Editing an antibody Fv against Transportin-1

The target was Transportin-1 from Mesangiospermae: MISRLNHVHQEISPIVATVVSCLVPILQHAEGLNKSLVENSAITLGRLAWVCTELVSPHMEHFMQSWCTALSMIRDTVEKEDAFWGLCAMVRANPSGALSSLIYMCKAIASWHVRMT

The starting antibody Fv was: VH: DVQLQESGPSLVKPSQTLSLTCSVTGDSVTISFWSWIRKFPGNRLEYMGYVFLENITNYNPSLKSRISITRDTSKNQYYLDLNSVTTEDTATYYCANLLEGYWGQGTLVTVSA VL: DIVLTQSPATLSVTPGNSVSLSCRASQSVLYLFHWYQQKSHESPRLLIKFISQLVSGIPSRFSGSGSGTDFTLSINSVETEDFGMYFCQQNVFGPTTFGGGTKLEIK

This is the structural model for those sequences.
């Protein structure tokens, strides 16, 4: 279930920024790390992207490829669905930032549609 | 009550490896960006690199061929090795937890024949 | 790499007057933008974290503001202990960069 926190207030933004700053290196170095850590990091980033889109989306070029790669490897669960809502919100807010990662986005989306059939 | 303390030689000859230790008290050397920064004569700061979690390292590209940052959680220490030093590596070296804003006192290292 | 450009390089001020120091980033930063003071023979001291949050123990005459790529450190009524170097720092997604510094000196 996606949390419906549709607002960001000033006390949360430093916490969100700090959490994102830790998640991105994990995703960028995924091959040497515990699989559950990488999967949970990708899900968490997706949930933060959904709730805090305006804060996170200007920086998406830094992590989009690694994030979509990690998403494509997660089993289809409600957590993966939550993360994909975040992905959609990010692309909506910053389409140019997503352009260089288009193939990775397509692969991640295709991995999700397997569950649908 | 977190303290960081640099230790190591104050004089290194050109072409040798500069090796420094950062000893940390009041926190575990685990979750954070455990970093090395240096200050050159003329007051310019240069980020050198960090170690994070198990094996995640990040290095300044200008140093990438010469630098290694490692840690030993059992001693609560992390380390800097800088290979093939020249006189241009003369600087004050700091260890720092940049996420929390904690810095060591700094140690001046001079590279001279 | 995100380049941080500080201006001016040197700022001369009479104690009691107010000043503003500028830092411009080559790209937007994610709240992970901080200001440090470094006096001669001391370690850098964190003044302002997350653009505008005053660190505990730092005098209230210091304040930070800005967004996106443009950031300002303000000092109301400069005191003699405030002279020294000031650095901006960003830590977006791991790699840290520092500005070249602004030297605050007595006029």
């Amino acid at each position: 279930m996606i949390s419906r926190l549709n607002h960001v207030h000033q006390e949360i933004s430093p916490i969100v920024a700090t959490v994102v700053s830790c998640l991105v290196p994990i995703l960028q170095h995924a091959e040497g790390l515990n699989k559950s850590l990488v999967e949970n990091s990708a899900i968490t980033l997706g949930r933060l992207a959904w709730v805090c889109t305006e804060l996170v989306s200007p920086h998406m070029e830094h992590f989009m490829q690694s994030w979509c790669t990690a998403l494509s490897m997660i089993r289809d669960t409600v957590e993966k669905e939550d993360a994909f809502w975040g992905l959609c919100a990010m692309v909506r807010a910053n389409p140019s930032g997503a352009l260089s990662s288009l193939i990775y986005m397509c692969k991640a989306i295709a991995s999700w549609h397997v569950r649908m059939t | 009550d977190v303290q960081l303390q640099e230790s190591g030689p104050s004089l290194v000859k050109p072409s040798q490896t500069l090796s420094l230790t950062c000893s940390v008290t009041g926190d575990s050397v685990t979750i954070s960006f455990w970093s090395w920064i240096r200050k050159f004569p003329g007051n310019r700061l240069e980020y050198m690199g960090y170690v994070f979690l198990e094996n995640i390292t990040n290095y300044n590209p200008s140093l990438k061929s010469r630098i290694s940052i490692t840690r030993d959680t059992s001693k609560n220490q992390y380390y800097l090795d800088l290979n093939s030093v020249t006189t241009e590596d003369t600087a004050t070296y700091y260890c720092a937890n940049l996420l929390e804003g904690y810095w060591g006192q700094g140690t001046l290292v001079t590279v001279s024949a | 790499d995100i380049v941080l450009t500080q201006s001016p390089a040197t700022l001369s001020v009479t104690p009691g007057n107010s000043v503003s120091l500028s830092c411009r980033a080559s790209q937007s930063v994610l709240y992970l933008f901080h200001w440090y003071q470094q006096k001669s023979h001391e370690s850098p001291r964190l003044l302002i974290k997350f653009i505008s949050q005053l660190v505990s123990g730092i005098p209230s005459r210091f304040s930070g503001s800005g967004s996106g790529t443009d950031f300002t450190l303000s000092i109301n009524s400069v005191e003699t202990e405030d002279f020294g170097m000031y650095f901006c720092q960003q830590n977006v997604f791991g790699p840290t960069t520092f500005g070249g510094g602004t030297k605050l000196e007595i006029k």

All structures and binding effects described here came from computation, not experiment.

The first variant put phenylalanine in place of H:Leu99 and methionine in place of L:Leu30. (H: and L: mark the heavy and light chains, each numbered sequentially; unprefixed residues are the target's.) H:Leu99 had touched Thr18, while L:Leu30 lay against Ala17, Val20, Leu55 and His59. Swapped into the parent, meaning the best design so far, the edits left predicted binding about the same and were not kept. Both new side chains retained those partners, suggesting that these sites accepted other nonpolar shapes.

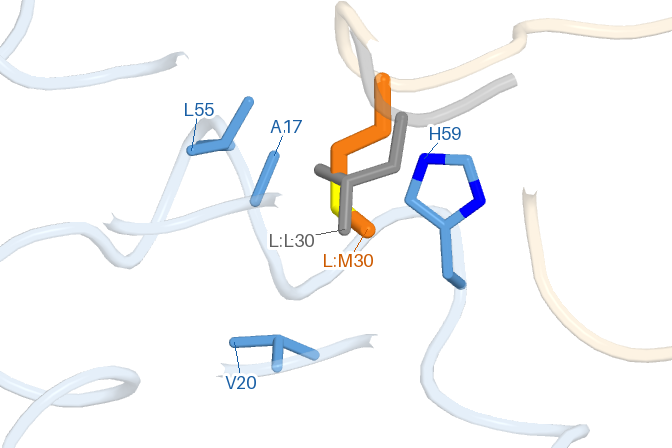
Methionine in place of L:Leu30, with the old side chain gray, the new one orange, and target Ala17, Val20, Leu55 and His59 blue. These views use one predicted model apiece and draw its polar contacts as dashes; the discussion ignores those that don't recur across predictions.

Next came valine in place of H:Ile56, lysine in place of L:Tyr31 and histidine in place of L:Phe93. The isoleucine had touched Pro25, Ile26, His29 and Leu33; the tyrosine, Ser13 and Leu55; the phenylalanine, Val20, Val24, His59 and His62. Following these edits, predicted binding was greatly reduced. No reliable complex emerged, perhaps because three sites lost nonpolar surface together.

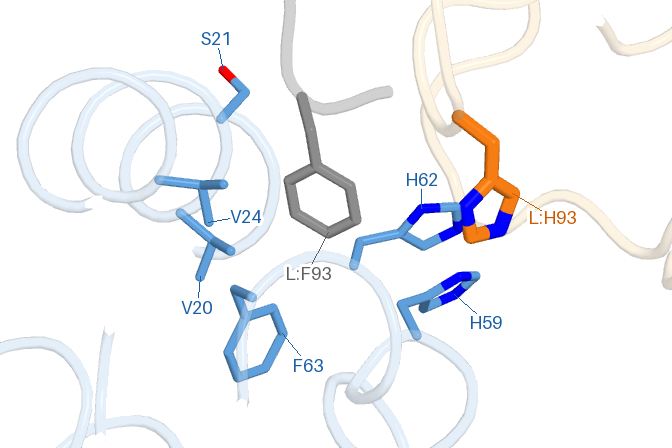
Histidine in place of L:Phe93, overlaid on the parent's pose near target Val20, Ser21, Val24, His59, His62 and Phe63.

Another variant carried lysine in place of H:Phe52, asparagine in place of L:Gln27 and isoleucine in place of L:Leu32. The phenylalanine had covered Cys22 and Pro25, the glutamine grazed His62, and the leucine met Ala17. Once these edits were in, predicted affinity was far lower. The binder's placement was uncertain, though a charge facing nonpolar helix residues was a plausible cost.

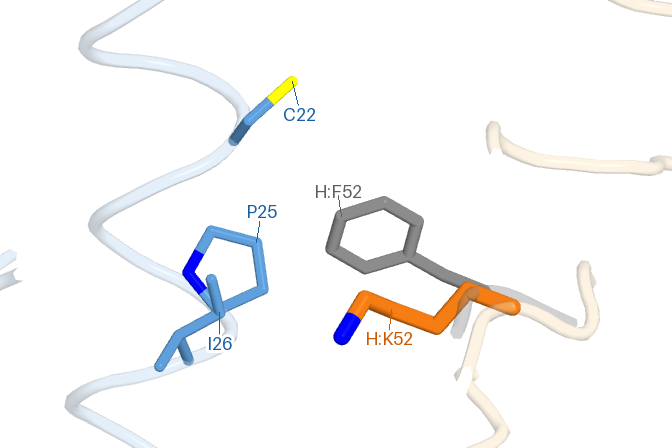
Lysine in place of H:Phe52, overlaid on the parent's pose near target Cys22, Pro25 and Ile26.

Glutamate in place of H:Phe33, which rested on Cys22 and Pro25, was paired with tryptophan in place of L:Leu32, beside Ala17. So edited, the binder was expected to bind much less strongly. It had no dependable docking position. Burying a carboxylate or crowding the helix with a large ring could each have been responsible.

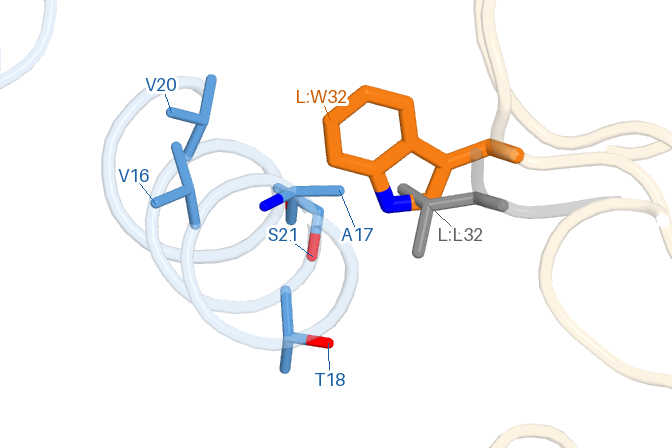
Tryptophan in place of L:Leu32, overlaid on the parent's pose near target Val16, Ala17, Thr18, Val20 and Ser21.

Phenylalanine in place of H:Tyr50, which brushed Pro25, came with histidine in place of H:Leu53, which leaned on Ile26. Swapped into the parent, the pair severely impaired modelled binding. The new contacts could not be trusted. Polar histidine may have suited Ile26 poorly, or the tyrosine hydroxyl may have mattered.

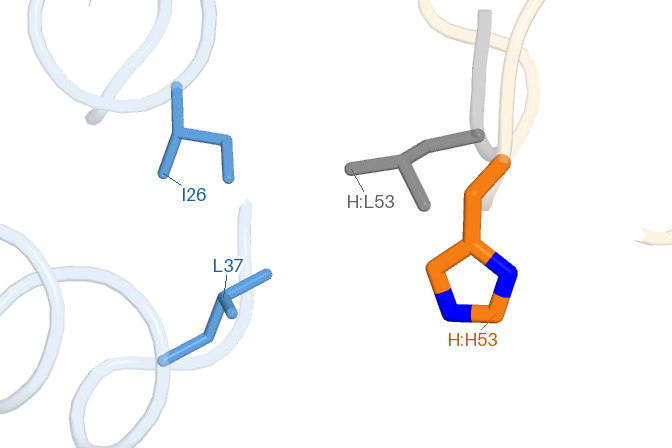
Histidine in place of H:Leu53, overlaid on the parent's pose near target Ile26 and Leu37.

The next edits were phenylalanine in place of L:Leu32, next to Ala17, and leucine in place of L:Phe93, which spanned Val20, Val24, His59 and His62. Following this exchange, predicted binding fell sharply, leaving no well-defined complex. Composition was unchanged, so the location of each shape apparently mattered more than overall hydrophobicity.

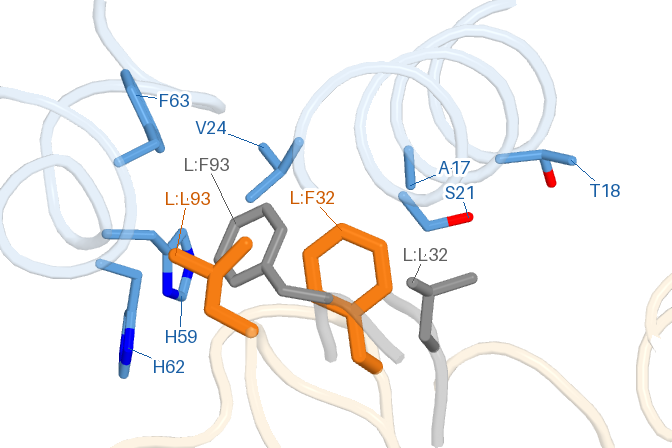
Leucine in place of L:Phe93 and phenylalanine in place of L:Leu32, overlaid on the parent's pose near target Ala17, Thr18, Ser21, Val24, His59, His62 and Phe63.

Phenylalanine in place of L:Leu32 was then combined with glutamate in place of H:Leu53, changing the partners of Ala17 and Ile26 respectively. With both in the sequence, computed affinity was far lower. The geometry was unresolved, so bulk near Ala17 and charge near Ile26 both remained suspects.

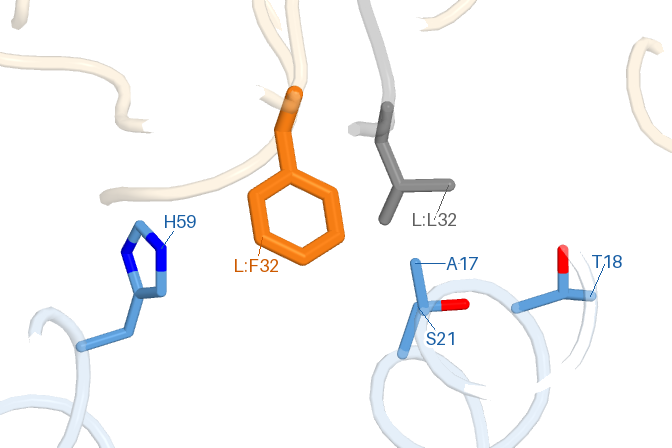
Phenylalanine in place of L:Leu32, overlaid on the parent's pose near target Ala17, Thr18, Ser21 and His59.

Leucine in place of H:Ile56 accompanied valine in place of L:Phe50. The isoleucine had contacted Pro25, Ile26, His29 and Leu33, and the phenylalanine Pro14. This variant was predicted to bind far less strongly and could not be placed reliably. Both edits preserved nonpolar character, which pointed to altered branching or the missing ring.

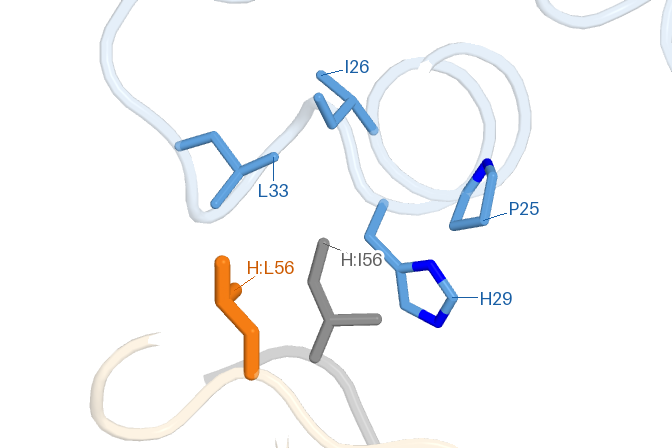
Leucine in place of H:Ile56, overlaid on the parent's pose near target Pro25, Ile26, His29 and Leu33.

Methionine in place of L:Leu30 returned, now with arginine in place of L:Pro95. The leucine had sat among Ala17, Val20, Leu55 and His59, while the proline had no lasting contact. Swapped into the parent, these edits boosted predicted binding, and the variant became the new parent. Methionine kept the same neighbours and arginine found no steady partner, but L:Phe93 gained packing and a backbone hydrogen bond with Ser21. Since methionine had brought no gain in its earlier pairing, removing proline may have let the light chain's third binding loop settle against the helix.

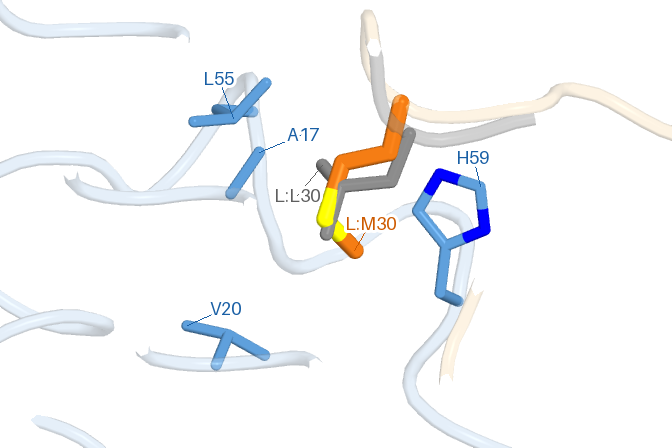
Methionine in place of L:Leu30, with target Ala17, Val20, Leu55 and His59.

This parent received phenylalanine in place of H:Ile56 and glutamate in place of L:Phe93. H:Ile56 had touched Pro25, Ile26, His29 and Leu33, while L:Phe93 engaged Ser21, Val24, His59, His62 and Phe63. Following the edits, modelled binding was greatly reduced, with no credible bound arrangement. Glutamate probably could not replace the ring's broad packing, and the added heavy-chain bulk may also have hurt.

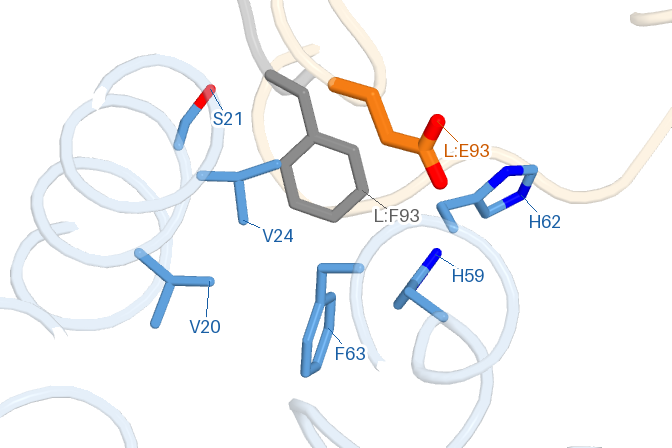
Glutamate in place of L:Phe93, overlaid on the parent's pose near target Val20, Ser21, Val24, His59, His62 and Phe63.

Valine in place of L:Phe50, over Pro14, was next joined by glutamine in place of L:Asn91, which had a backbone hydrogen bond with Ser21. Once both were present, predicted affinity was lower. Valine still met Pro14, and H:Leu99 picked up contact with Thr18, but glutamine only grazed Ser21 and L:Phe93 stopped packing against it. A looser hold on that serine likely contributed.

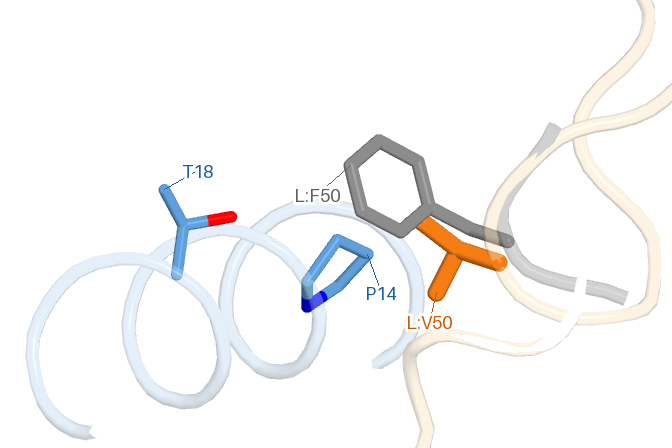
Valine in place of L:Phe50, with target Pro14 and Thr18.

Then came isoleucine in place of H:Phe33, tryptophan in place of H:Phe52 and asparagine in place of L:Phe50. Both heavy-chain rings had covered Cys22 and Pro25, H:Phe52 also reached Ile26, and L:Phe50 met Pro14. Edited this way, the binder was expected to bind less strongly. Tryptophan and asparagine preserved their sites' contacts, whereas isoleucine lost steady touch with the target, making it the most visible possible cause.

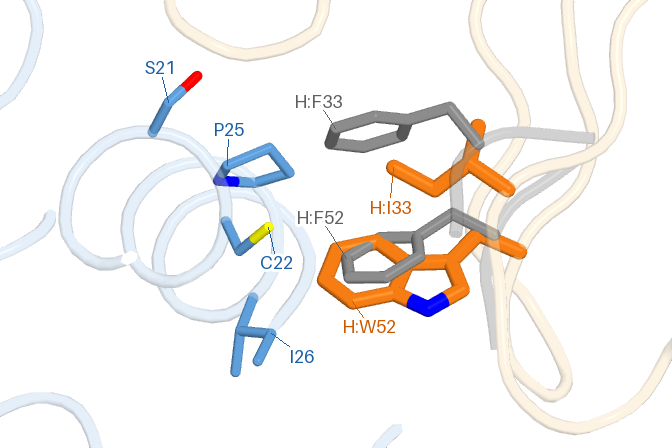
Tryptophan in place of H:Phe52 and isoleucine in place of H:Phe33, with target Ser21, Cys22, Pro25 and Ile26.

Proline in place of L:Ser28, which skimmed His59, came with tyrosine in place of L:Phe93, the partner of Ser21, Val24, His59, His62 and Phe63. Introduced into the parent, they impaired predicted binding. Proline still skimmed His59. Tyrosine kept Val24, His62 and Phe63 and traded packing on His59 for a hydrogen bond to its backbone, but lost both the bond and the packing with Ser21. Accommodating the hydroxyl may have pulled the loop away from the serine.

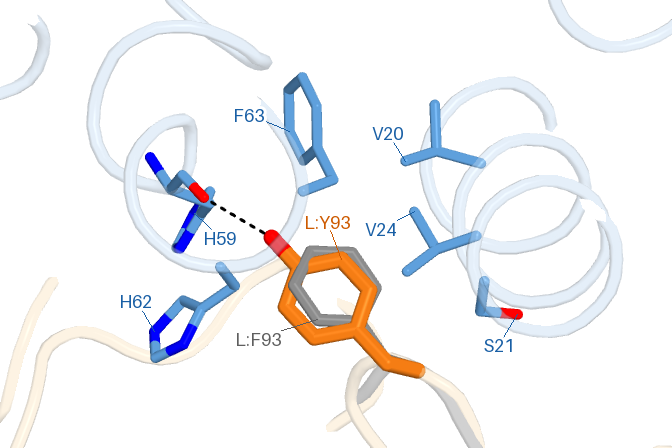
Tyrosine in place of L:Phe93, with target Val20, Ser21, Val24, His59, His62 and Phe63.

The following variant had isoleucine in place of H:Leu53, against Ile26, and leucine in place of L:Val92, in faint contact with Ser21. After these edits, predicted binding was enhanced, and both were carried forward. H:Ile53 stayed on Ile26, and L:Leu92 brushed Ser21 and His59. Nearby, H:Glu54 gained Leu37 while H:Ile56 lost Pro25. This suggested a subtle repacking, although the contacts did not clearly explain the gain.

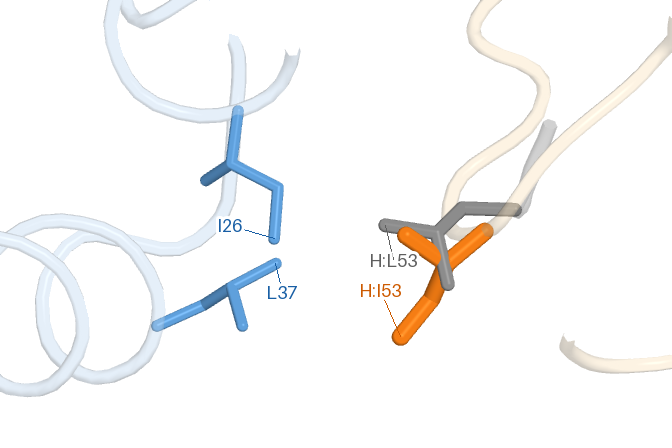
Isoleucine in place of H:Leu53, with target Ile26 and Leu37.

Phenylalanine in place of H:Tyr50, at the edge of Pro25, was tried with arginine in place of H:Phe52, which covered Cys22, Pro25 and Ile26. Once these were in, computed affinity was far lower. H:Phe50 had no stable contact, and arginine held only Cys22, hydrogen bonding to its backbone. H:Ile53 lost Ile26, H:Ile56 lost His29, and L:Gly94 lost a backbone hydrogen bond with Ser21. The new polar bond apparently could not repay such widespread disruption.

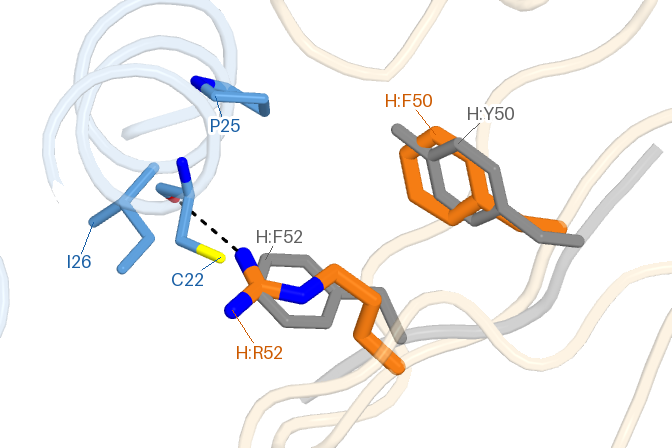
Arginine in place of H:Phe52 and phenylalanine in place of H:Tyr50, with target Cys22, Pro25 and Ile26.

Isoleucine in place of H:Thr57, which scarcely reached His29, was paired with threonine in place of L:Ser52, which had no regular partner. With these edits, the binder was predicted to bind about as strongly, and the parent stayed. Contacts were unchanged, as seemed reasonable for peripheral positions.

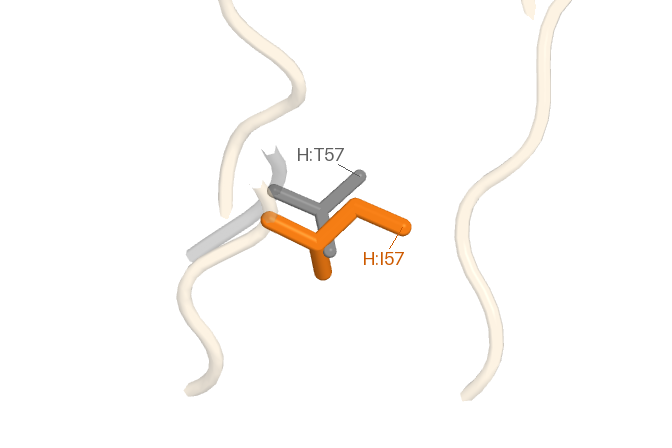
Isoleucine in place of H:Thr57, with no target residue close enough to draw.

Another variant combined asparagine in place of H:Leu99, arginine in place of L:Tyr31 and alanine in place of L:Thr96. The leucine had rested on Thr18 and the tyrosine on Ser13 and Leu55, while the threonine lacked steady contact. Swapped into the parent, the edits boosted modelled binding, and all were kept. Asparagine only grazed Thr18 and Cys22, arginine retained just Leu55, and alanine found no partner. However, L:Met30 gained Val56 and a backbone hydrogen bond with His59, while L:Phe93 exchanged His59 and Phe63 for Pro25. The benefit may therefore have been indirect, through a shift of the light-chain loops.

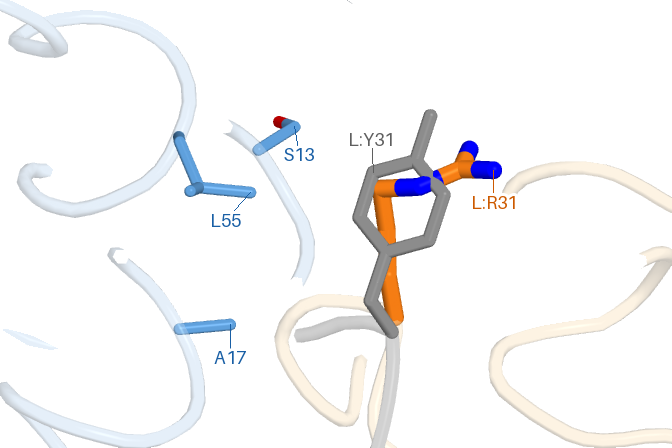
Arginine in place of L:Tyr31, with target Ser13, Ala17 and Leu55.

Tyrosine in place of H:Phe52 came with isoleucine in place of L:Phe93. The first ring had covered Cys22, Pro25 and Ile26, and the second Ser21, Val24, Pro25 and His62. Following these edits, predicted binding was greatly reduced. Tyrosine hydrogen bonded to the Cys22 backbone but lost Ile26, and isoleucine kept only Val24 and His62. Neither L:Ile93 nor L:Gly94 bonded to Ser21, and L:Met30 and L:Arg31 both left Leu55. The rings may thus have helped position their neighbours.

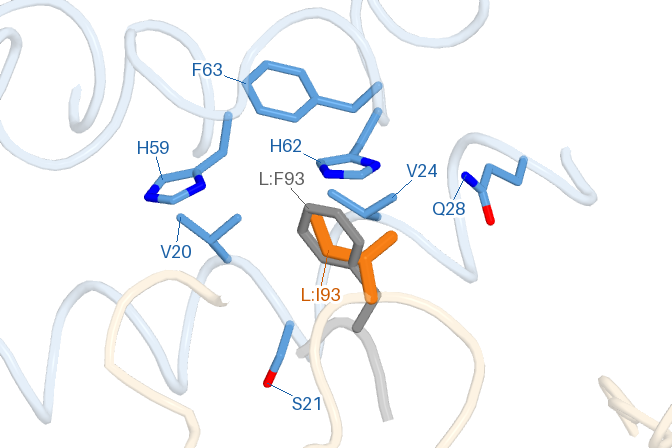
Isoleucine in place of L:Phe93, with target Val20, Ser21, Val24, Gln28, His59, His62 and Phe63.

The best design overall carried H:Ile53, H:Asn99, L:Met30, L:Arg31, L:Leu92, L:Arg95 and L:Ala96. It was predicted to bind far better than the start, through a confidently modelled interface. Its sequence was: VH: DVQLQESGPSLVKPSQTLSLTCSVTGDSVTISFWSWIRKFPGNRLEYMGYVFIENITNYNPSLKSRISITRDTSKNQYYLDLNSVTTEDTATYYCANLNEGYWGQGTLVTVSA VL: DIVLTQSPATLSVTPGNSVSLSCRASQSVMRLFHWYQQKSHESPRLLIKFISQLVSGIPSRFSGSGSGTDFTLSINSVETEDFGMYFCQQNLFGRATFGGGTKLEIK

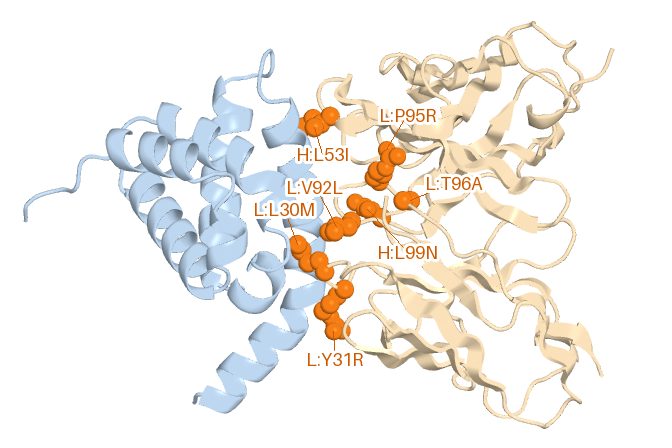
The final complex, with the target pale blue, the binder pale orange and side chains differing from the start as orange spheres.

The predictions favored nonpolar coverage of the target helix running from Pro14 to His29. That meant phenylalanine rings at L:Phe50 over Pro14, H:Phe33 and H:Phe52 over Cys22 and Pro25, and L:Phe93 against Val24, Pro25 and His62. Aliphatic side chains completed the surface, with L:Leu32 on Ala17, H:Ile53 and H:Ile56 on Ile26, and L:Met30 bridging Ala17 and Val20 to Leu55, Val56 and His59. The favored polar contacts were backbone hydrogen bonds, linking L:Asn91, L:Phe93 and L:Gly94 to Ser21, and L:Met30 to His59.

Because edits always came in groups, lessons about single positions remained inferences. Within that limit, the predictions favored adjusting residues around the aromatic core while preserving the hold on Ser21. They argued against putting charged or smaller side chains in place of the core rings, reshaping L:Leu32 or H:Ile56, setting polar groups against Ile26, and giving up packing for a new side-chain hydrogen bond.